Student: The target is a bacterial HTH cro/C1-type domain-containing protein: MTVSETKPSSRMKVAENVRVLRMAMGVSQEALALKAGFHRTYVSQVEREMVNLTVDNLDKLARALKVDSARLLAIPRKKKEKASP

The starting antibody Fv, numbered sequentially along its heavy chain (HC) and light chain (LC), is: VH: EVQLVESGGGLVQPGGSLRLSCAASGFTYDDKNAHWVRQAPGKGLEWVAYIVIDDGPTSYADSVKGRFTISADTSKNTAYLQMNSLRAEDTAVYYCAREDFKKNAAFDYWGQGTLVTVSS VL: DIQMTQSPSSLSASVGDRVTITCRASQSISDFLAWYQQKPGKAPKLLIYSASSLQSGVPSRFSGSRSGTDFTLTISSLQPEDFATYYCQQTLELPRTFGQGTKVEIK

A model of the two together, with the target as the first chain:
């Protein structure tokens, strides 16, 4: 039986999606924390997968990033890396 | 030693185009994104454009939207600003700057600048 | 957009003077403010980030402070090499915006 590719965890999905969306807005981790109403280190902890987020905190992040909360749980797009033989 | 070196400035007629380059050395762009900032003669600083080097999202000042395009080539550690449909008010020294999110997105290093003159 | 209003536009001072430059944000930006020094014909140089943190290699006579949306750059004892134009910048969001600058002239 062939093992399927392992799906990323929810913490990993949120971490990568928050990072990508935050950087597209040109906002630092501490700036996003301020906008979302968190302690200034919270977003750093989220992006390092150190936090078990509540649904309410996920909603606060989504609002500050101007997306639906479902977007933060989407499977992250792989970065396009071109390996040349 | 961290360095940013702009090139590609010059004299161009209104409606013309120029491509500026910002070559980085002494660091690699990772979580340190690139900005372009300009300064008209005798005037203050105006932010122009931003790019996330790895992922490629971009943002532009309203004054240049639709005319300027920022891009990057990570293999050359270089950011670019393609300037089209140039106008006299685009005359300025153009700086590239590195932001450091660990310093609350302050611009901790700047290039020497390259002069763009748009005149008939 | 967040507007940064800087004062004074220029000042003249003697070597050894205490110089104070102020910058006001049009809305709360917490401590997301940087100060830059620009000498004639040169690029800006970072002095202060996060409103009050001194950039590496910057002399300790430079300091920054915040009261609400009002920010202050202080040079405790002005030196000849401090002749320059100083800019504040909010770093909270795009577009990044700068104060109009303060030119410090040495008598």

Tutor: All structures and binding effects here are computed predictions, not laboratory measurements.

Student: What happens in the first trial, with tryptophan in place of LC Leu92 in CDR-L3?

Tutor: It ranks better and becomes the running best. Leucine touches target Ala31 and Lys35, and tryptophan adds Leu34 on the same helix. The broad ring probably covers this surface more fully, though LC Ser30 loses contact with target Leu34 and HC Asp55 loses its salt bridge to target Arg19.

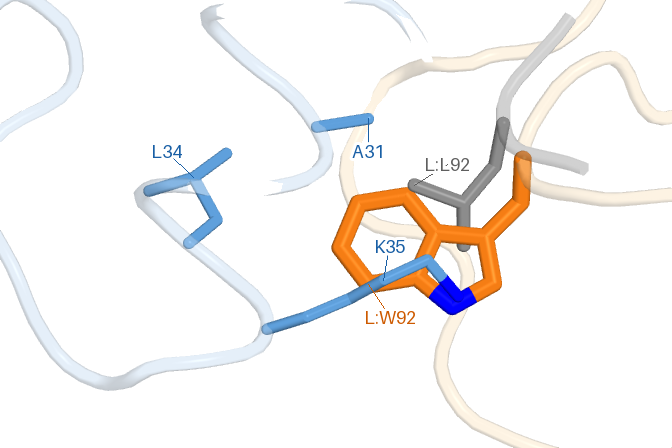
Tryptophan (orange) in place of LC Leu92 (gray), with target Ala31, Leu34 and Lys35 (blue). Dashes in these pictures mark polar contacts in a single prediction; the text counts only contacts that most of the models share.

Student: And leucine in place of HC Pro57, in CDR-H2?

Tutor: That is far inferior by the score, so proline stays. Proline rests against target Ala24. With leucine, the antibody cannot be placed reliably on the target, which leaves no new contacts to explain the drop.

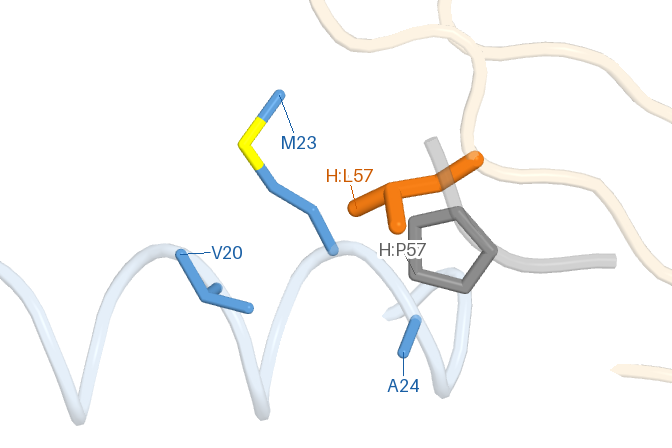
Leucine in place of HC Pro57, with target Val20, Met23 and Ala24.

Student: What about methionine in place of HC Glu99, in CDR-H3?

Tutor: The modelled interaction gets much stronger, and the substitution is carried forward. Glutamate has no stable partner on the target, whereas methionine lies against Gly26 in a target loop. Hydrogen bonds also appear from HC Asn104 to target Ser28 and from the LC Trp92 backbone to target Lys35. Glycine leaves its backbone exposed, and a flexible, nonpolar side chain may cover it without the cost of burying a charge.

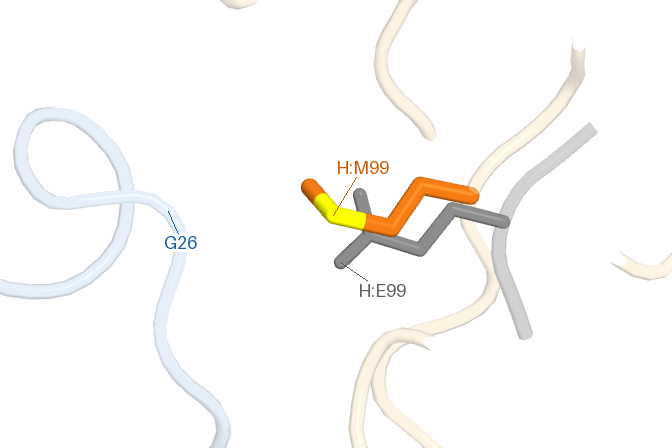
Methionine in place of HC Glu99, with target Gly26.

Student: How does asparagine do in place of HC Lys102, also in CDR-H3?

Tutor: It ranks about level with the running best and is not adopted. Neither residue makes lasting contact with the target, which fits the indifference to losing this charge.

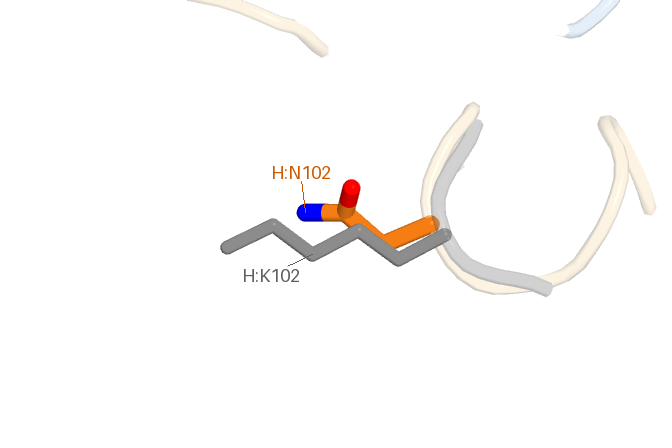
Asparagine in place of HC Lys102, with no target residue near enough to show.

Student: What comes of serine in place of HC Asn33, in CDR-H1?

Tutor: The design ranks worse, so asparagine remains. Neither side chain steadily engages the target, yet the hydrogen bond between HC Asn104 and target Ser28 disappears. Asparagine may help position the neighbouring CDR-H3 loop, an indirect role that the shorter serine might fill less well.

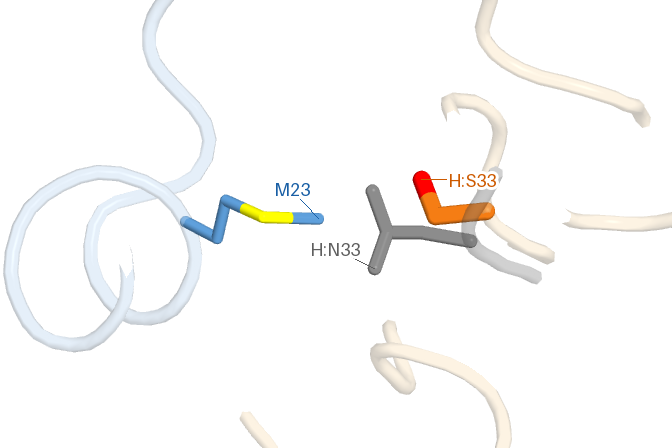
Serine in place of HC Asn33, with target Met23.

Student: And glutamate in place of LC Asp31, in CDR-L1?

Tutor: The modelled interaction is essentially unchanged, and the running best stands. Both acids form a salt bridge with target Arg40, but the longer glutamate also approaches the like charge of target Glu30. HC Asn104 gains a hydrogen bond to that Glu30, while LC Ser30 loses one to target Arg40 and HC Phe101 loses contact with target Ser28. These shifts may roughly cancel.

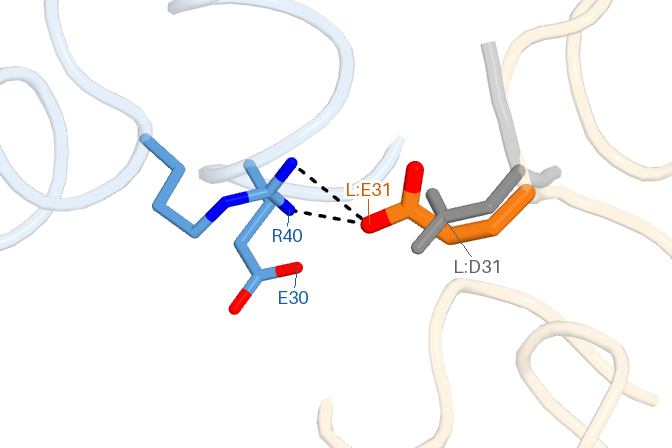
Glutamate in place of LC Asp31, with target Glu30 and Arg40.

Student: What does tyrosine do in place of HC Phe101, in CDR-H3?

Tutor: It is inferior by the score and is dropped. Phenylalanine lies across target Met23, Gly26, Val27 and Ser28, and tyrosine keeps only Val27 and Ser28. The hydrogen bonds from HC Asn104 to target Ser28 and from the LC Trp92 backbone to target Lys35 also go. The added hydroxyl needs room and a polar partner, so it may displace the ring.

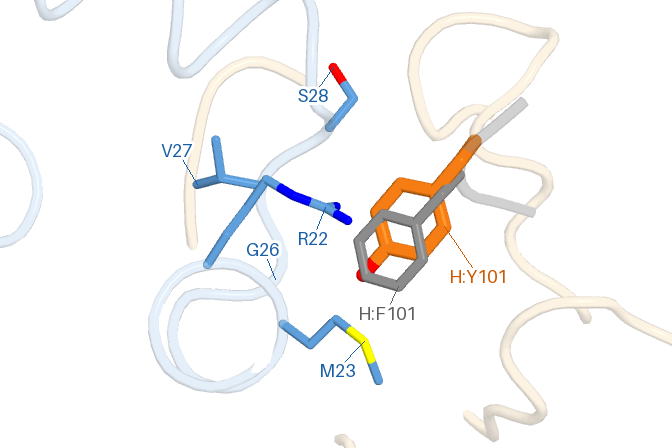
Tyrosine in place of HC Phe101, with target Arg22, Met23, Gly26, Val27 and Ser28.

Student: The next trial puts leucine in place of HC Asp31 in CDR-H1, asparagine in place of HC Lys102, and, in CDR-L1, serine in place of LC Asp31 and leucine in place of LC Phe32. How does it fare?

Tutor: The combination is superior by the score, and all four substitutions enter the running best. HC Asp31 only grazes target Met23, and neither new HC residue has a steady target contact. LC Ser31 gives up the salt bridge to target Arg40, while LC Leu32 keeps the phenylalanine's contacts with target Glu30 and Ala31 but not Leu34.

Elsewhere, HC Asn104 now lies against target Glu30 and hydrogen-bonds to it. HC Phe101 leaves target Ser28, and hydrogen bonds are lost from LC Ser30 to target Arg40 and from the LC Trp92 backbone to target Lys35. These contacts do not readily explain the gain, and no single substitution can be credited.

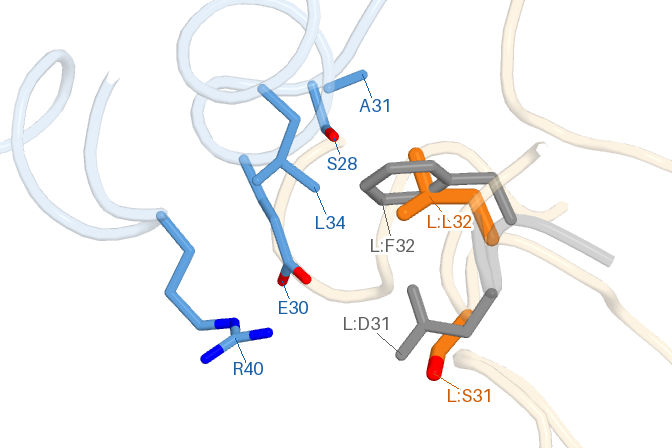
Leucine in place of LC Phe32 and serine in place of LC Asp31, with target Ser28, Glu30, Ala31, Leu34 and Arg40.

Student: What about lysine in place of HC Pro57?

Tutor: It ranks about the same, and proline is retained. Lysine touches target Ala24 just as proline does. So the proline ring seems dispensable, and leucine's earlier trouble may lie in its own branched, nonpolar shape.

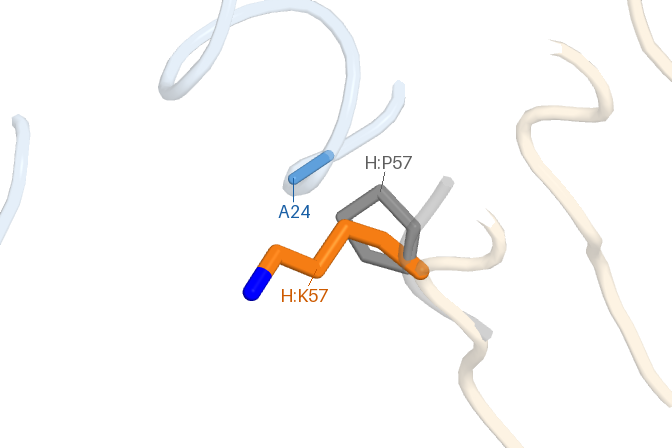
Lysine in place of HC Pro57, with target Ala24.

Student: Now take proline in place of HC Ile53 in CDR-H2, serine in place of HC Asn104 in CDR-H3, phenylalanine in place of LC Leu32 and leucine in place of LC Trp92. What follows?

Tutor: The modelled interaction gets much weaker, and none is kept. HC position 53 has no regular target contact either way. HC Ser104 merely brushes target Ser28, where asparagine hydrogen-bonds to both Ser28 and Glu30. Contact with target Leu34 passes from LC position 92 to LC position 32, and HC Phe101 regains target Ser28. Losing the tryptophan plausibly contributes, given the first trial, but the effects cannot be separated.

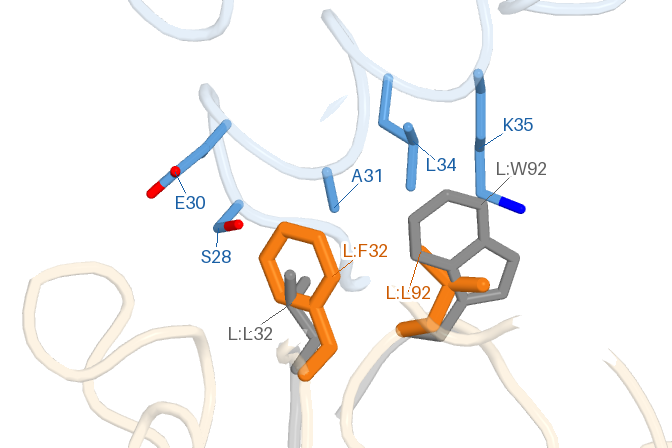
Leucine in place of LC Trp92 and phenylalanine in place of LC Leu32, with target Ser28, Glu30, Ala31, Leu34 and Lys35.

Student: And phenylalanine in place of HC Met99?

Tutor: That ranks worse, so methionine stays. Both touch target Gly26, and HC Phe101 even regains target Ser28, so the contacts alone do not account for it. Since methionine outranks both glutamate and phenylalanine, the site may favor a side chain that is pliable as well as nonpolar.

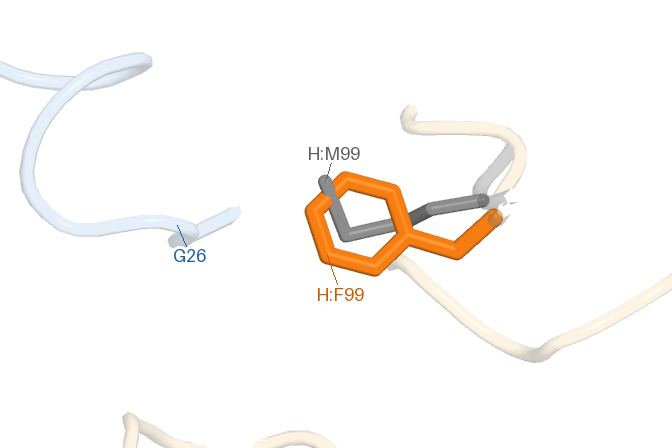
Phenylalanine in place of HC Met99, with target Gly26.

Student: How does arginine fare in place of LC Ser30, in CDR-L1?

Tutor: By the score it is roughly equal, and it is not carried forward. Serine only skims target Glu30 and Leu34, while arginine settles against Leu34. The LC Trp92 backbone recovers its hydrogen bond to target Lys35, but LC Leu32 loses target Glu30. The exchange seems to bring no net benefit.

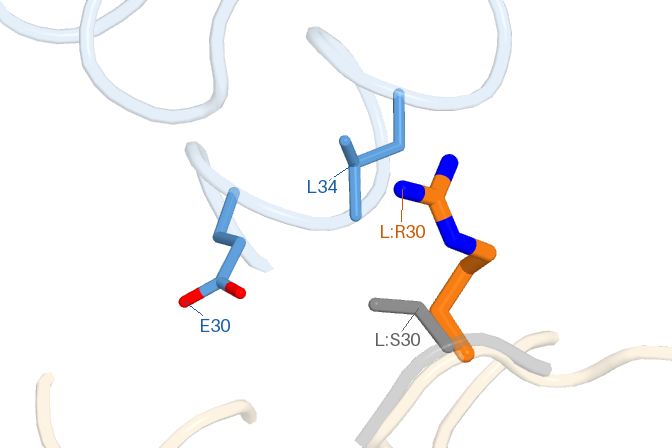
Arginine in place of LC Ser30, with target Glu30 and Leu34.

Student: What happens with serine in place of LC Leu94, in CDR-L3?

Tutor: The modelled interaction gets weaker, and leucine is kept. Leucine covers target Met25 and Gly26, where the helix runs into the loop, but serine hardly reaches Met25. A small polar side chain probably leaves this nonpolar patch uncovered.

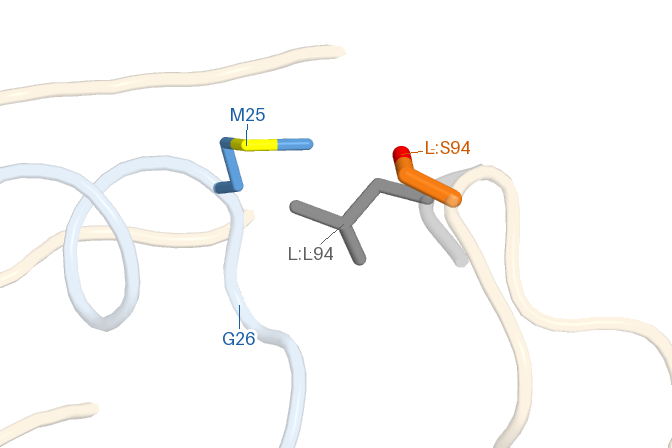
Serine in place of LC Leu94, with target Met25 and Gly26.

Student: Another trial has aspartate in place of HC Asn104 and serine in place of HC Ala105 in CDR-H3, with phenylalanine in place of LC Leu32 and leucine in place of LC Trp92. What is the result?

Tutor: It ranks far worse, leaving the running best as it is. HC Asp104 keeps the hydrogen bond to target Ser28 but sets a negative charge beside target Glu30, formerly a bonding partner. HC Ser105 hydrogen-bonds to the backbone of target Gly26 and Ser28, which alanine only grazes. Target Leu34 again passes from LC position 92 to LC position 32. Repulsion may hurt, as may the LC pair shared with the earlier large drop, but neither is tested alone.

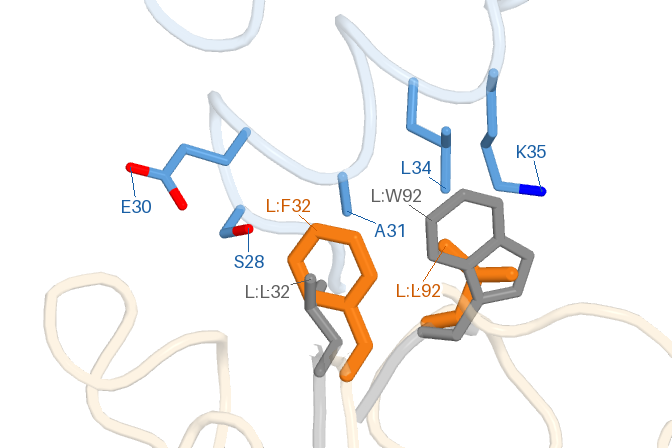
Leucine in place of LC Trp92 and phenylalanine in place of LC Leu32, with target Ser28, Glu30, Ala31, Leu34 and Lys35.

Student: And glycine in place of HC Asn104, by itself?

Tutor: The ranking hardly moves, and asparagine stays. Glycine loses the hydrogen bonds to target Ser28 and Glu30, and LC Leu32 also parts from that Glu30. Those bonds apparently add little overall, perhaps because water serves as an alternative partner. Their loss alone is therefore unlikely to explain the drop in the combination containing HC Ser104.

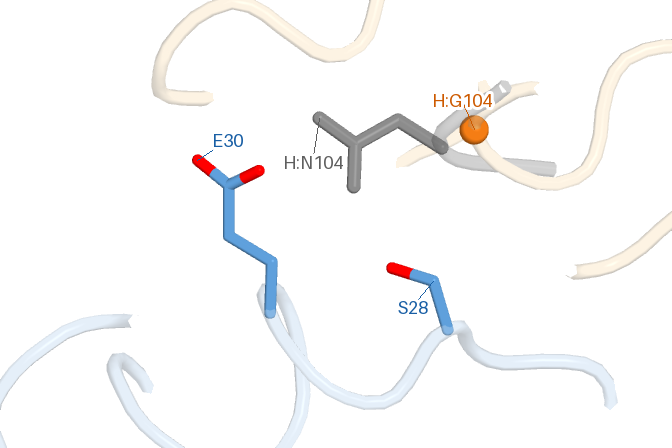
Glycine in place of HC Asn104, with target Ser28 and Glu30.

Student: What about phenylalanine in place of HC Tyr50 in CDR-H2, together with serine in place of HC Pro57, tryptophan in place of HC Phe101 and tyrosine in place of LC Leu94?

Tutor: This set is far inferior by the score and is discarded. The original residues together contact target Met23 through Val27, but the variant has no dependable predicted placement. Phenylalanine lacks the hydroxyl with which HC Tyr50 can bond to the target Met23 backbone, and the larger rings elsewhere may crowd the loop. The cause remains unresolved.

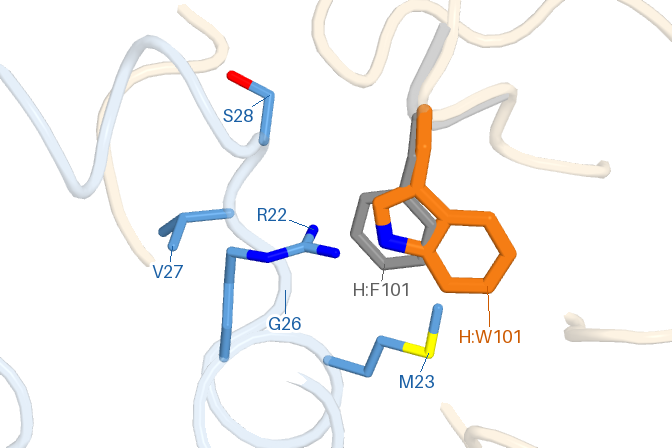
Tryptophan in place of HC Phe101, overlaid on the earlier design's pose, with target Arg22, Met23, Gly26, Val27 and Ser28.

Student: And tyrosine in place of LC Leu94 alone?

Tutor: The modelled interaction gets much weaker, so leucine remains. Tyrosine keeps target Gly26 but loses Met25, and HC Val52 loses target Met23, although HC Asn104 gains contact with target Ser28. As serine also ranks worse here, a medium-sized nonpolar side chain seems to fit best. This substitution could account for much of the preceding drop, though that does not clear its companions.

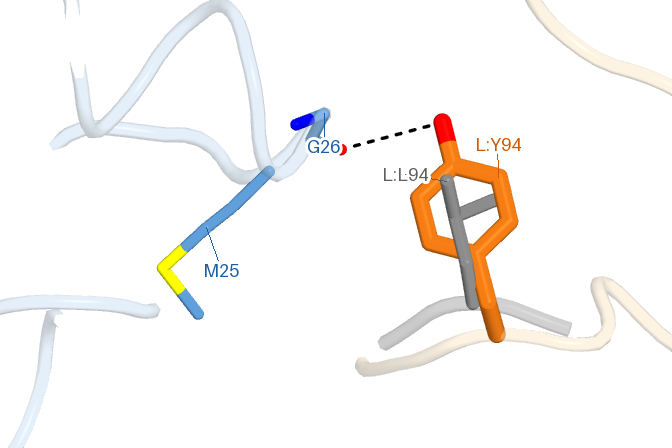
Tyrosine in place of LC Leu94, with target Met25 and Gly26.

Student: Which design is best overall?

Tutor: The one from the eighth trial: VH: EVQLVESGGGLVQPGGSLRLSCAASGFTYDLKNAHWVRQAPGKGLEWVAYIVIDDGPTSYADSVKGRFTISADTSKNTAYLQMNSLRAEDTAVYYCARMDFNKNAAFDYWGQGTLVTVSS VL: DIQMTQSPSSLSASVGDRVTITCRASQSISSLLAWYQQKPGKAPKLLIYSASSLQSGVPSRFSGSRSGTDFTLTISSLQPEDFATYYCQQTWELPRTFGQGTKVEIK

It carries HC Leu31, Met99 and Asn102 with LC Ser31, Leu32 and Trp92. It ranks far better than the start, and its interface is predicted with confidence.

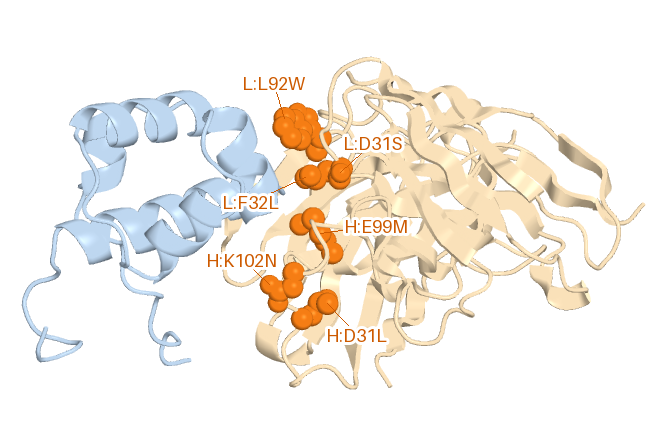
The final complex, with the target pale blue, the binder pale orange and the side chains that differ from the start as orange spheres.

Student: So what does this target want from a binder?

Tutor: The predictions favor close nonpolar cover of target Met23 through Val27: a flexible methionine at HC 99, a plain phenyl ring at HC 101 and leucine at LC 94, with HC Val52 and Pro57 alongside. HC Tyr50 and LC Arg96 hydrogen-bond to the backbone of target Met23 and Gly26 respectively, and LC Glu93 pairs with target Lys35, though none of these three is tested alone. On the target helix bearing Ala31, Leu34 and Lys35, the predictions favor a broad tryptophan at LC 92, accompanied in the best design by LC Leu32. They also favor keeping HC Asn33, whereas the hydrogen bonds of HC Asn104 and the salt bridges to target Arg19 and Arg40 appear dispensable.

They argue against leucine at HC 57, glutamate or phenylalanine at HC 99, tyrosine at HC 101, and serine or tyrosine at LC 94. Less certainly, they disfavor an acid at HC 104, beside target Glu30.